# Designing a minibinder for a Claviceps SWIM-type domain-containing protein

The target is a SWIM-type domain-containing protein from Claviceps.

Target sequence: MRAYSLLAVLLPLVSANAHAQCDCQTWSEGGQWGYNRDLTHWICYHVLTNTASFMDNYGRCVATQSLIDGQGWEDLCVKYGTQEGYRAFDNKGNPIESGPLLKVGAATGHCPDRY

Starting binder: DKERAALLRMIYLVIQAEPPRDEDSEEGKKMYHIVKAMSAEEINKKIENGEFSDEEFDILFKEFFQ

Backbone model:
């Protein structure tokens, strides 16, 4: 078969799963899967502090220093959504430190097309 | 503003990672090649100094992120 299928691309295209912007989608019992702004914001703010920015008008985490690995983003949505928990944000973009630590039943990553 | 700066940095990352698409407009492809030729230092300096016009931003935004 192809002898070079894994090595055919020598250019900086690191993986098919590198993305410019991402958000988390979550599910909790009794509901449907849907976009979760606060979880997306939390990961962008807390984990990707130096490599991405949360865009208020878009409600998405936007890569600024390096593209976002899609599997890594999904893993973070799961970790912080279902295990570690996350905080809601106020209308000034600050985490609400006095509020409860939130959790959801399930989470996944959503990274729209690169263009 | 700060959102524009973040979007321009994101566009730079995409341009460095991928070639232009055949369906991109001629003006979009032109801007692609101009931006691709910039180093990270050059693009960051140009962004910080506000040296992208509204027209240049609109061209980049439409072709690469809509």
């Amino acid at each position: 078969m192809r002898a070079y299928s894994l090595l055919a691309v020598l250019l900086p295209l690191v993986s098919a799963n590198a993305h410019a912007q991402c958000d988390c989608q979550t599910w909790s019992e009794g509901g449907q899967w849907g976009y979760n702004r606060d979880l997306t914001h939390w990961i962008c703010y807390h984990v990707l502090t130096n490599t991405a920015s949360f865009m208020d008008n878009y409600g998405r985490c936007v890569a600024t220093q390096s593209l976002i690995d899609g599997q890594g983003w999904e893993d973070l949505c799961v970790k912080y959504g279902t295990q570690e928990g996350y905080r809601a944000f106020d209308n000034k973009g600050n985490p609400i430190e006095s509020g409860p630590l939130l959790k959801v039943g399930a989470a996944t990553g959503h990274c729209p097309d690169r263009y | 503003d700060k959102e524009r700066a973040a979007l321009l940095r994101m566009i730079y990352l995409v341009i460095q990672a991928e070639p232009p698409r055949d369906e991109d407009s001629e003006e979009g492809k032109k801007m692609y090649h101009i931006v691709k030729a910039m180093s990270a230092e050059e693009i960051n300096k140009k962004i910080e100094n506000g040296e992208f016009s509204d027209e240049e931003f609109d061209i980049l935004f439409k072709e690469f992120f809509q």

Every structure and change in binding described here is a computed prediction, not a measurement.

## Trial 1

Q: What does R9K+M10A, in helix 1, do to the starting binder?

A: The modelled interaction gets stronger, and both mutations carry forward. Lysine rests against target T64 as arginine did. Methionine packed against target A20 and V62, which alanine only grazes, while binder F65 now reaches target V62 and forms a backbone hydrogen bond with target Q21. Removing bulk may let helix 4 settle closer.

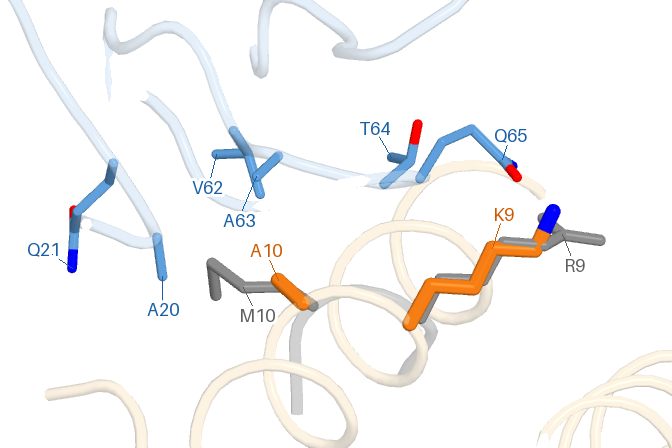
R9K+M10A near target A20, V62 and T64, with old side chains gray, new ones orange and target residues blue. Only one of the repeated predictions is pictured each time, with dashes for its possible hydrogen bonds; the text goes by what most predictions agree on, which may be fewer bonds.

## Trial 2

Q: How does E3V+A6Y+A10M fare in the same helix?

A: It is predicted to bind far worse, with no reliable placement on the target. Valine cannot make glutamate's side-chain hydrogen bond to target N57, tyrosine may crowd target M55, and methionine restores the bulk just removed. Their effects cannot be separated.

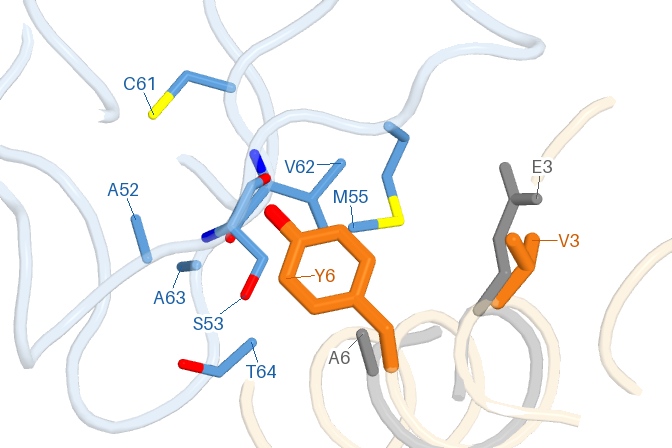
E3V+A6Y overlaid on the earlier pose, near target S53, M55 and T64.

## Trial 3

Q: What follows from A6W+V14I+F65L?

A: Affinity is expected to fall sharply, and the binding geometry becomes uncertain. Tryptophan may be too large beside target M55, and leucine may not replace the phenylalanine ring against target Q21 and V62. Binder V14 only brushed target A20.

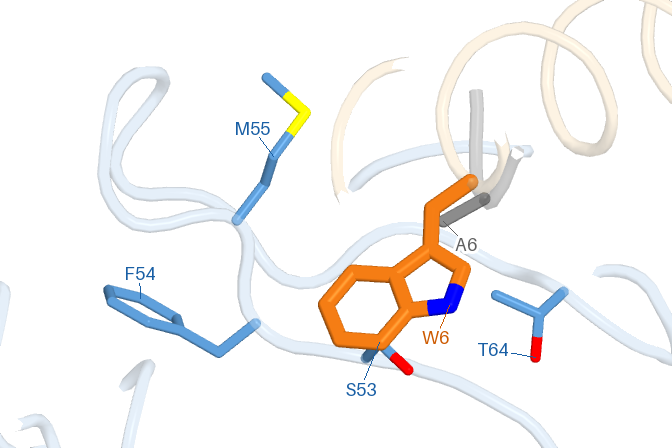
A6W beside target S53, F54 and M55.

## Trial 4

Q: And K9R+A17G+R21L, spanning helix 1 and the next loop?

A: This variant is far inferior by the score and has no dependable pose. Glycine may loosen the helix, and leucine may fit target Y115 less well than the long arginine did. Any relief of repulsion between binder R21 and target R114 apparently fails to compensate.

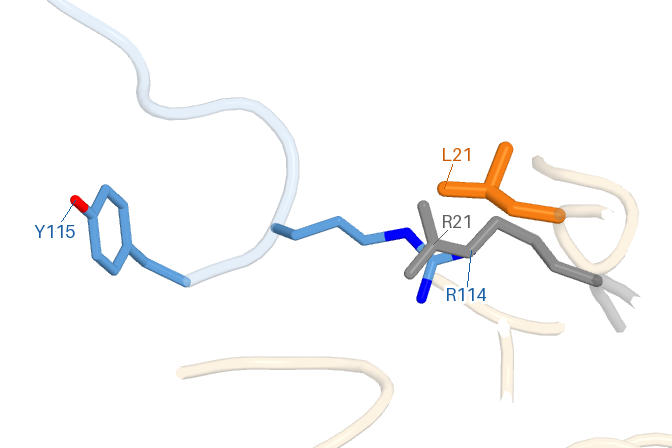
R21L beside target R114 and Y115.

## Trial 5

Q: Does shortening an acid with E3D matter?

A: Predicted binding is about the same, so the mutation is set aside. Aspartate keeps both the packing against target M55 and the hydrogen bond to target N57, suggesting that either acid serves here.

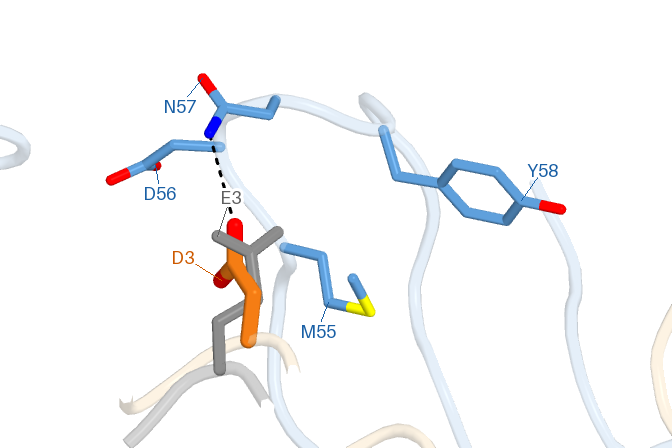
E3D beside target M55, D56 and N57.

## Trial 6

Q: What does A6M do alone?

A: The modelled interaction hardly changes, and alanine stays. The flexible methionine touches target S53 as well as M55, but binder K9 loses its contact with target T64. The gain and loss may cancel.

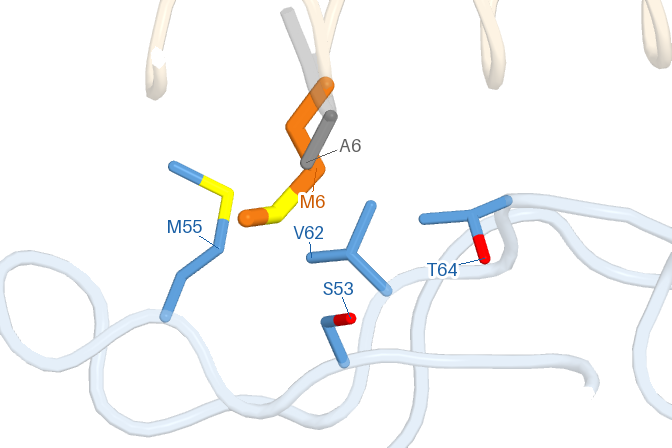
A6M near target S53, M55 and T64.

## Trial 7

Q: How does A6W+F61A+F64Q compare with the best design so far?

A: Predicted binding is much worse, and no convincing complex emerges. Helix 4 gives up the rings that lay against target Y58 and R114, while tryptophan again adds bulk beside target M55. Lost packing, crowding or both could be responsible.

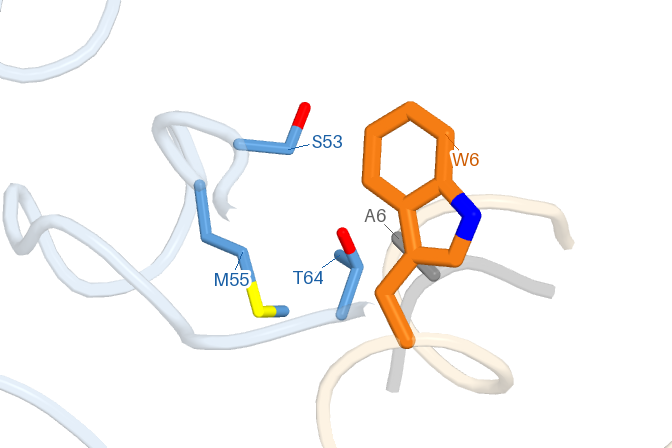
A6W near target S53, M55 and T64.

## Trial 8

Q: What happens with two new aromatics, V14F+P19W?

A: They are expected to reduce affinity greatly, and the binder's placement is unresolved. Valine lightly touched target A20, as proline did target R114 and Y115. Those sites may lack room for large rings, and losing proline could also reshape the loop.

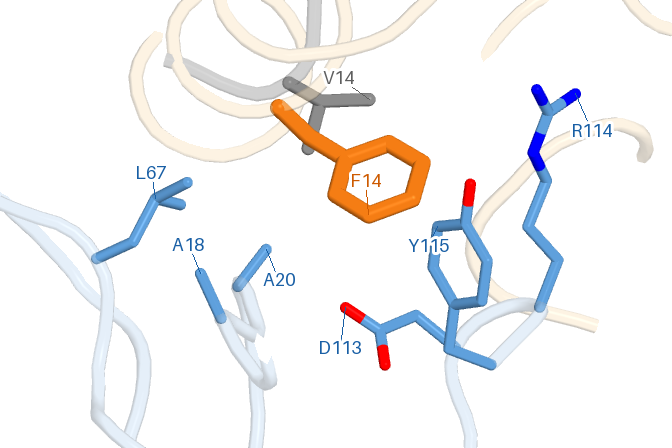
V14F among target A20, L67 and R114.

## Trial 9

Q: What is the effect of R21N+D24N+F64Y?

A: It is roughly level by the score and is not kept. The binder loop loses its contact with target Y115 and its salt bridge to target R114, which the new tyrosine only skims. Removing binder R21 also takes a positive charge away from that target arginine, perhaps offsetting the losses.

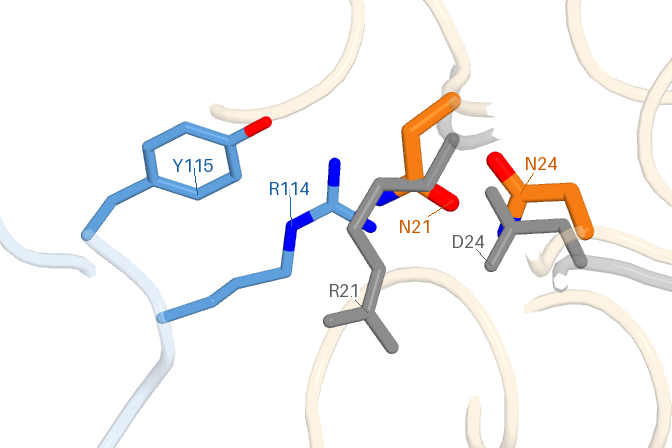
R21N+D24N near target R114 and Y115.

## Trial 10

Q: How does the binder respond to K9S?

A: The modelled interaction gets far weaker, with no trustworthy pose. Lysine and arginine both offer a long chain to lay against target T64. Serine is probably too short for that, and it also supports a helix less well.

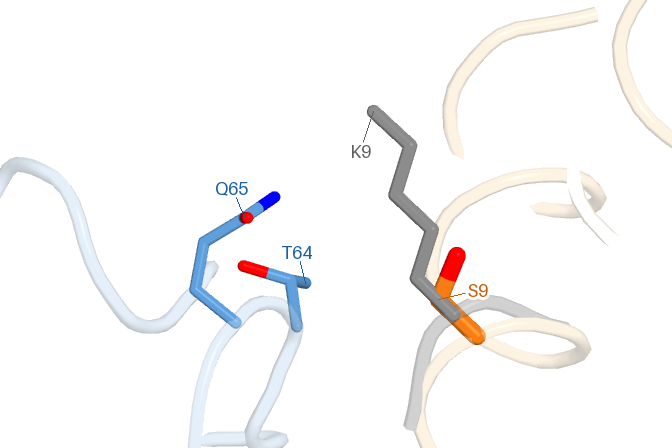
K9S beside target T64 and Q65.

## Trial 11

Q: What comes of L13N+E18M?

A: The pair is predicted to bind much worse and cannot be placed with confidence. Binder L13 nestled along target residues A63 through L67, a fit that the smaller, polar asparagine probably cannot reproduce. Replacing the glutamate that lay against target Y115 may contribute.

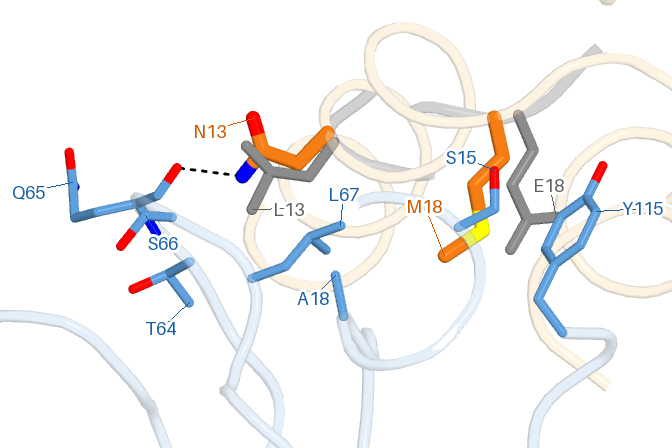
L13N+E18M near target T64, L67 and Y115.

## Trial 12

Q: Where does E3R+F61D+F65L lead?

A: It is far inferior by the score, with no settled binding mode. Arginine replaces the acid that hydrogen-bonded to target N57, aspartate puts a charge where a ring met target Y58, and leucine removes the ring against target Q21 and V62. Any of these could be costly.

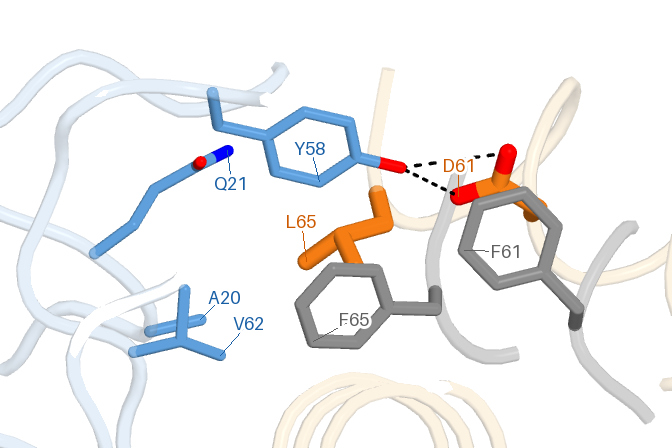
F61D+F65L near target Q21, Y58 and V62.

## Trial 13

Q: What does L7A+V14T+E18D bring?

A: It is expected to enhance affinity and becomes the best design so far. Alanine gives up leucine's contact with target Y58, aspartate lets go of target Y115, and threonine lightly touches target A20, L67 and R114. Meanwhile binder E3 gains hydrogen bonds to the backbone of target D56 and N57. Helix 1 may seat differently, though no single mutation can take the credit.

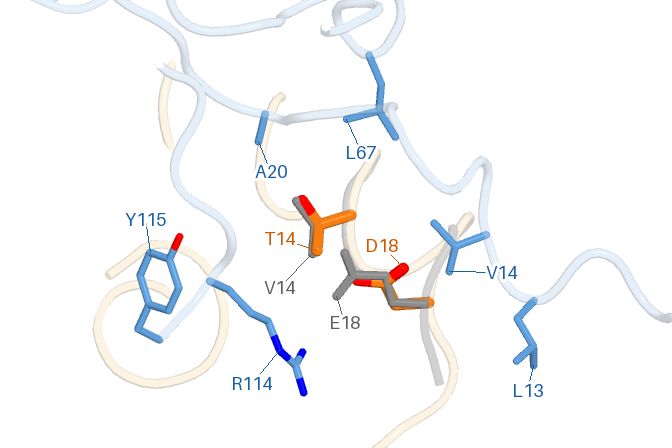
V14T+E18D near target A20, L67, R114 and Y115.

## Trial 14

Q: What difference does one hydroxyl make in F65Y?

A: Predicted binding gets far worse, and the pose becomes unreliable. Phenylalanine sat among target Q21, M55 and V62. This largely nonpolar site may have neither room nor a hydrogen-bond partner for the hydroxyl.

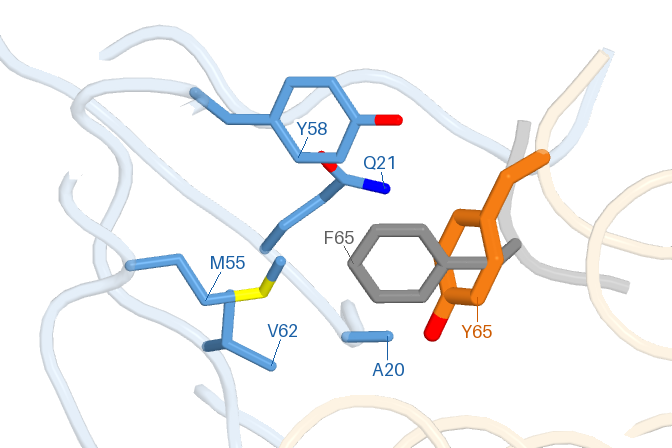
F65Y overlaid on the earlier pose, among target Q21, M55 and V62.

## Trial 15

Q: How does E3D fare in the present sequence?

A: The modelled interaction gets stronger, and the mutation is kept. Aspartate retains the hydrogen bonds to the backbone of target D56 and N57. Binder K2 gains a salt bridge to target D56 and a hydrogen bond to the backbone of target F54, perhaps because the shorter acid draws the helix end closer. The same mutation was neutral in trial 5, so its value depends on context.

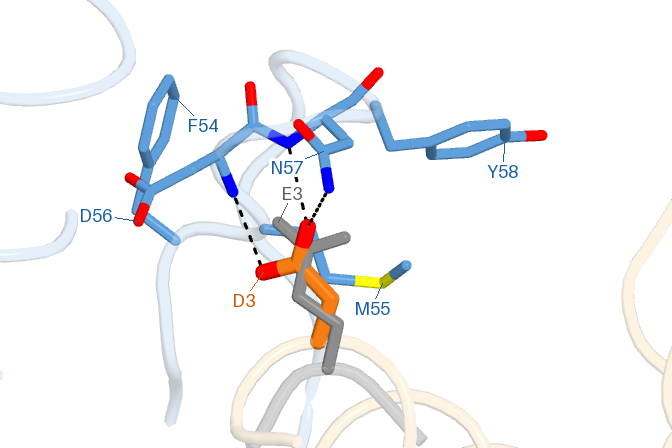
E3D near target F54, D56 and N57.

## Trial 16

Q: What results from D24L+I34E+K62E?

A: The variant is superior by the score, and all three mutations carry forward. None of the new side chains steadily touches the target. Target R114 trades its salt bridge with binder D24 for one with binder D18, meets binder T14, and leaves binder F64 and the like-charged R21. That rearrangement may explain the gain, though contacts reveal no role for the two glutamates.

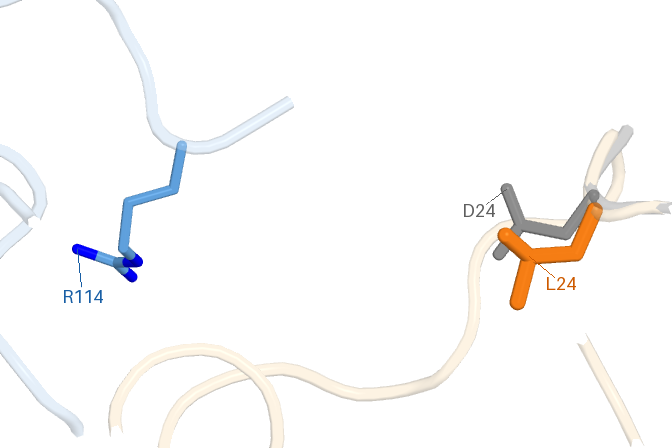
D24L near target R114.

## Trial 17

Q: How does K2Y+L13I+F61M perform?

A: It is expected to reduce affinity severely, and no clear pose remains. Tyrosine cannot keep lysine's salt bridge to target D56. Isoleucine branches nearer the backbone than leucine and may fit target A63 through L67 poorly, while methionine removes the ring against target Y58.

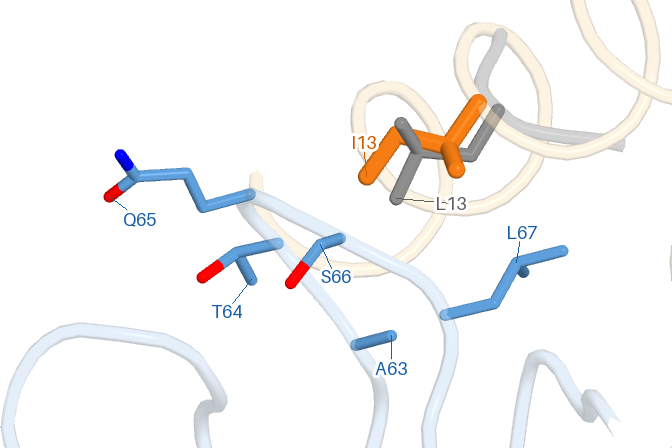
L13I along target A63 through L67.

## Trial 18

Q: What do the charge reversals D3R+R21E do?

A: They make the modelled interaction much weaker and leave the complex ill defined. Both look complementary to nearby charges, on target D56 and R114 respectively. However, arginine cannot accept backbone hydrogen bonds as aspartate can, which may matter more than charge. Binder R21's contact with target Y115 is also at risk.

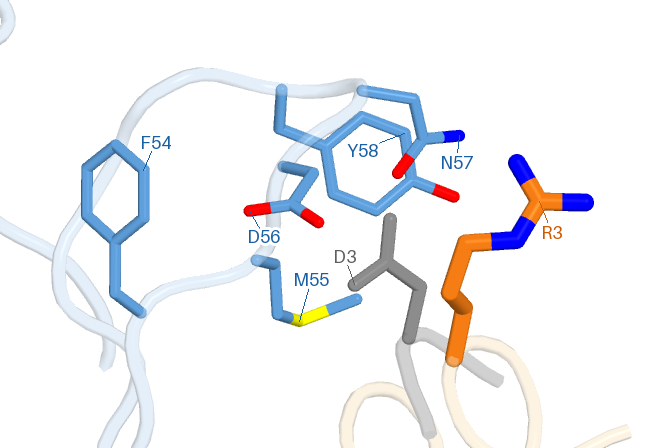
D3R beside target M55, D56 and N57.

## Trial 19

Q: What about D3Q+A7L+L13T?

A: It is predicted to bind far worse, without a credible placement. Glutamine is longer than the aspartate that gripped the backbone of target D56 and N57, and uncharged. Leucine restores bulk near target M55, and threonine probably covers less of target A63 through L67. Their separate costs are unknown.

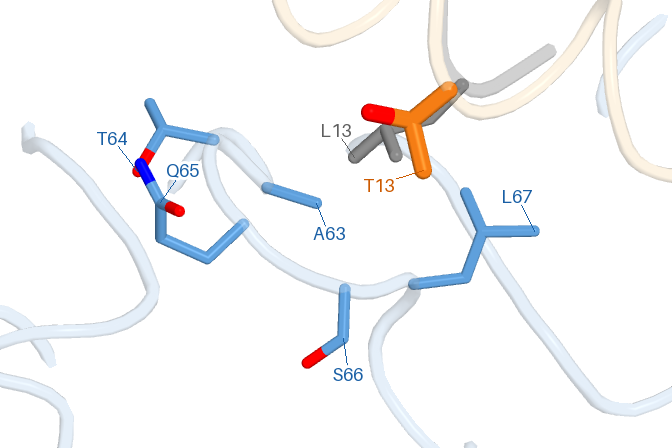
L13T overlaid on the earlier pose, along target A63 through L67.

## The resulting design

The overall best design comes from trial 16 and is predicted to bind far better than the start, with a confidently modelled interface. It carries E3D+L7A+R9K+M10A+V14T+E18D+D24L+I34E+K62E.

Final binder: DKDRAAALKAIYLTIQADPPRDELSEEGKKMYHEVKAMSAEEINKKIENGEFSDEEFDILFEEFFQ

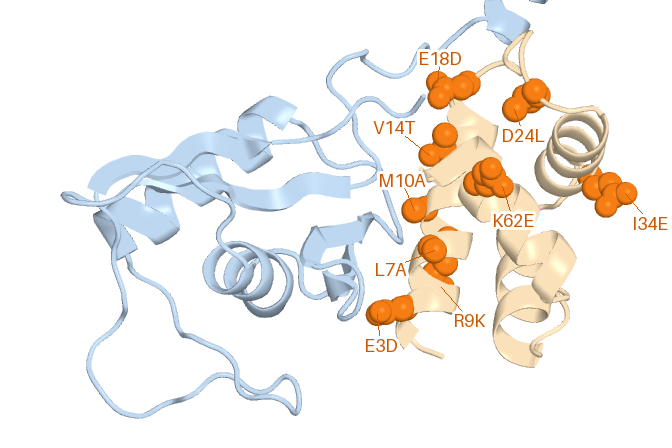
The whole final complex, with the target pale blue, the binder pale orange and side chains that differ from the start as orange spheres.

## What this target wants from a binder

At the start of helix 1, the predictions favor a short acid at position 3 to hydrogen-bond with the backbone of target D56 and N57, and lysine at 2 to pair with target D56. Further along, they favor alanines at 7 and 10, close to target M55 and A63, a long side chain at 9 against target T64, and leucine at 13 along target A63 through L67.

In helix 4, they favor phenylalanines at 61 and 65, together covering target Q21, M55, Y58 and V62. Around target R114 and Y115, the preferred design uses threonine at 14, an acid at 18 and arginine at 21, although this loop tolerates some change.

The clearest things to avoid are serine at 9 and tyrosine at 65, each sufficient alone to cut predicted binding sharply. Large aromatics at 6, arginine at 3 and replacements at 13 or 61 also look unfavorable, but that evidence comes only from combined mutations.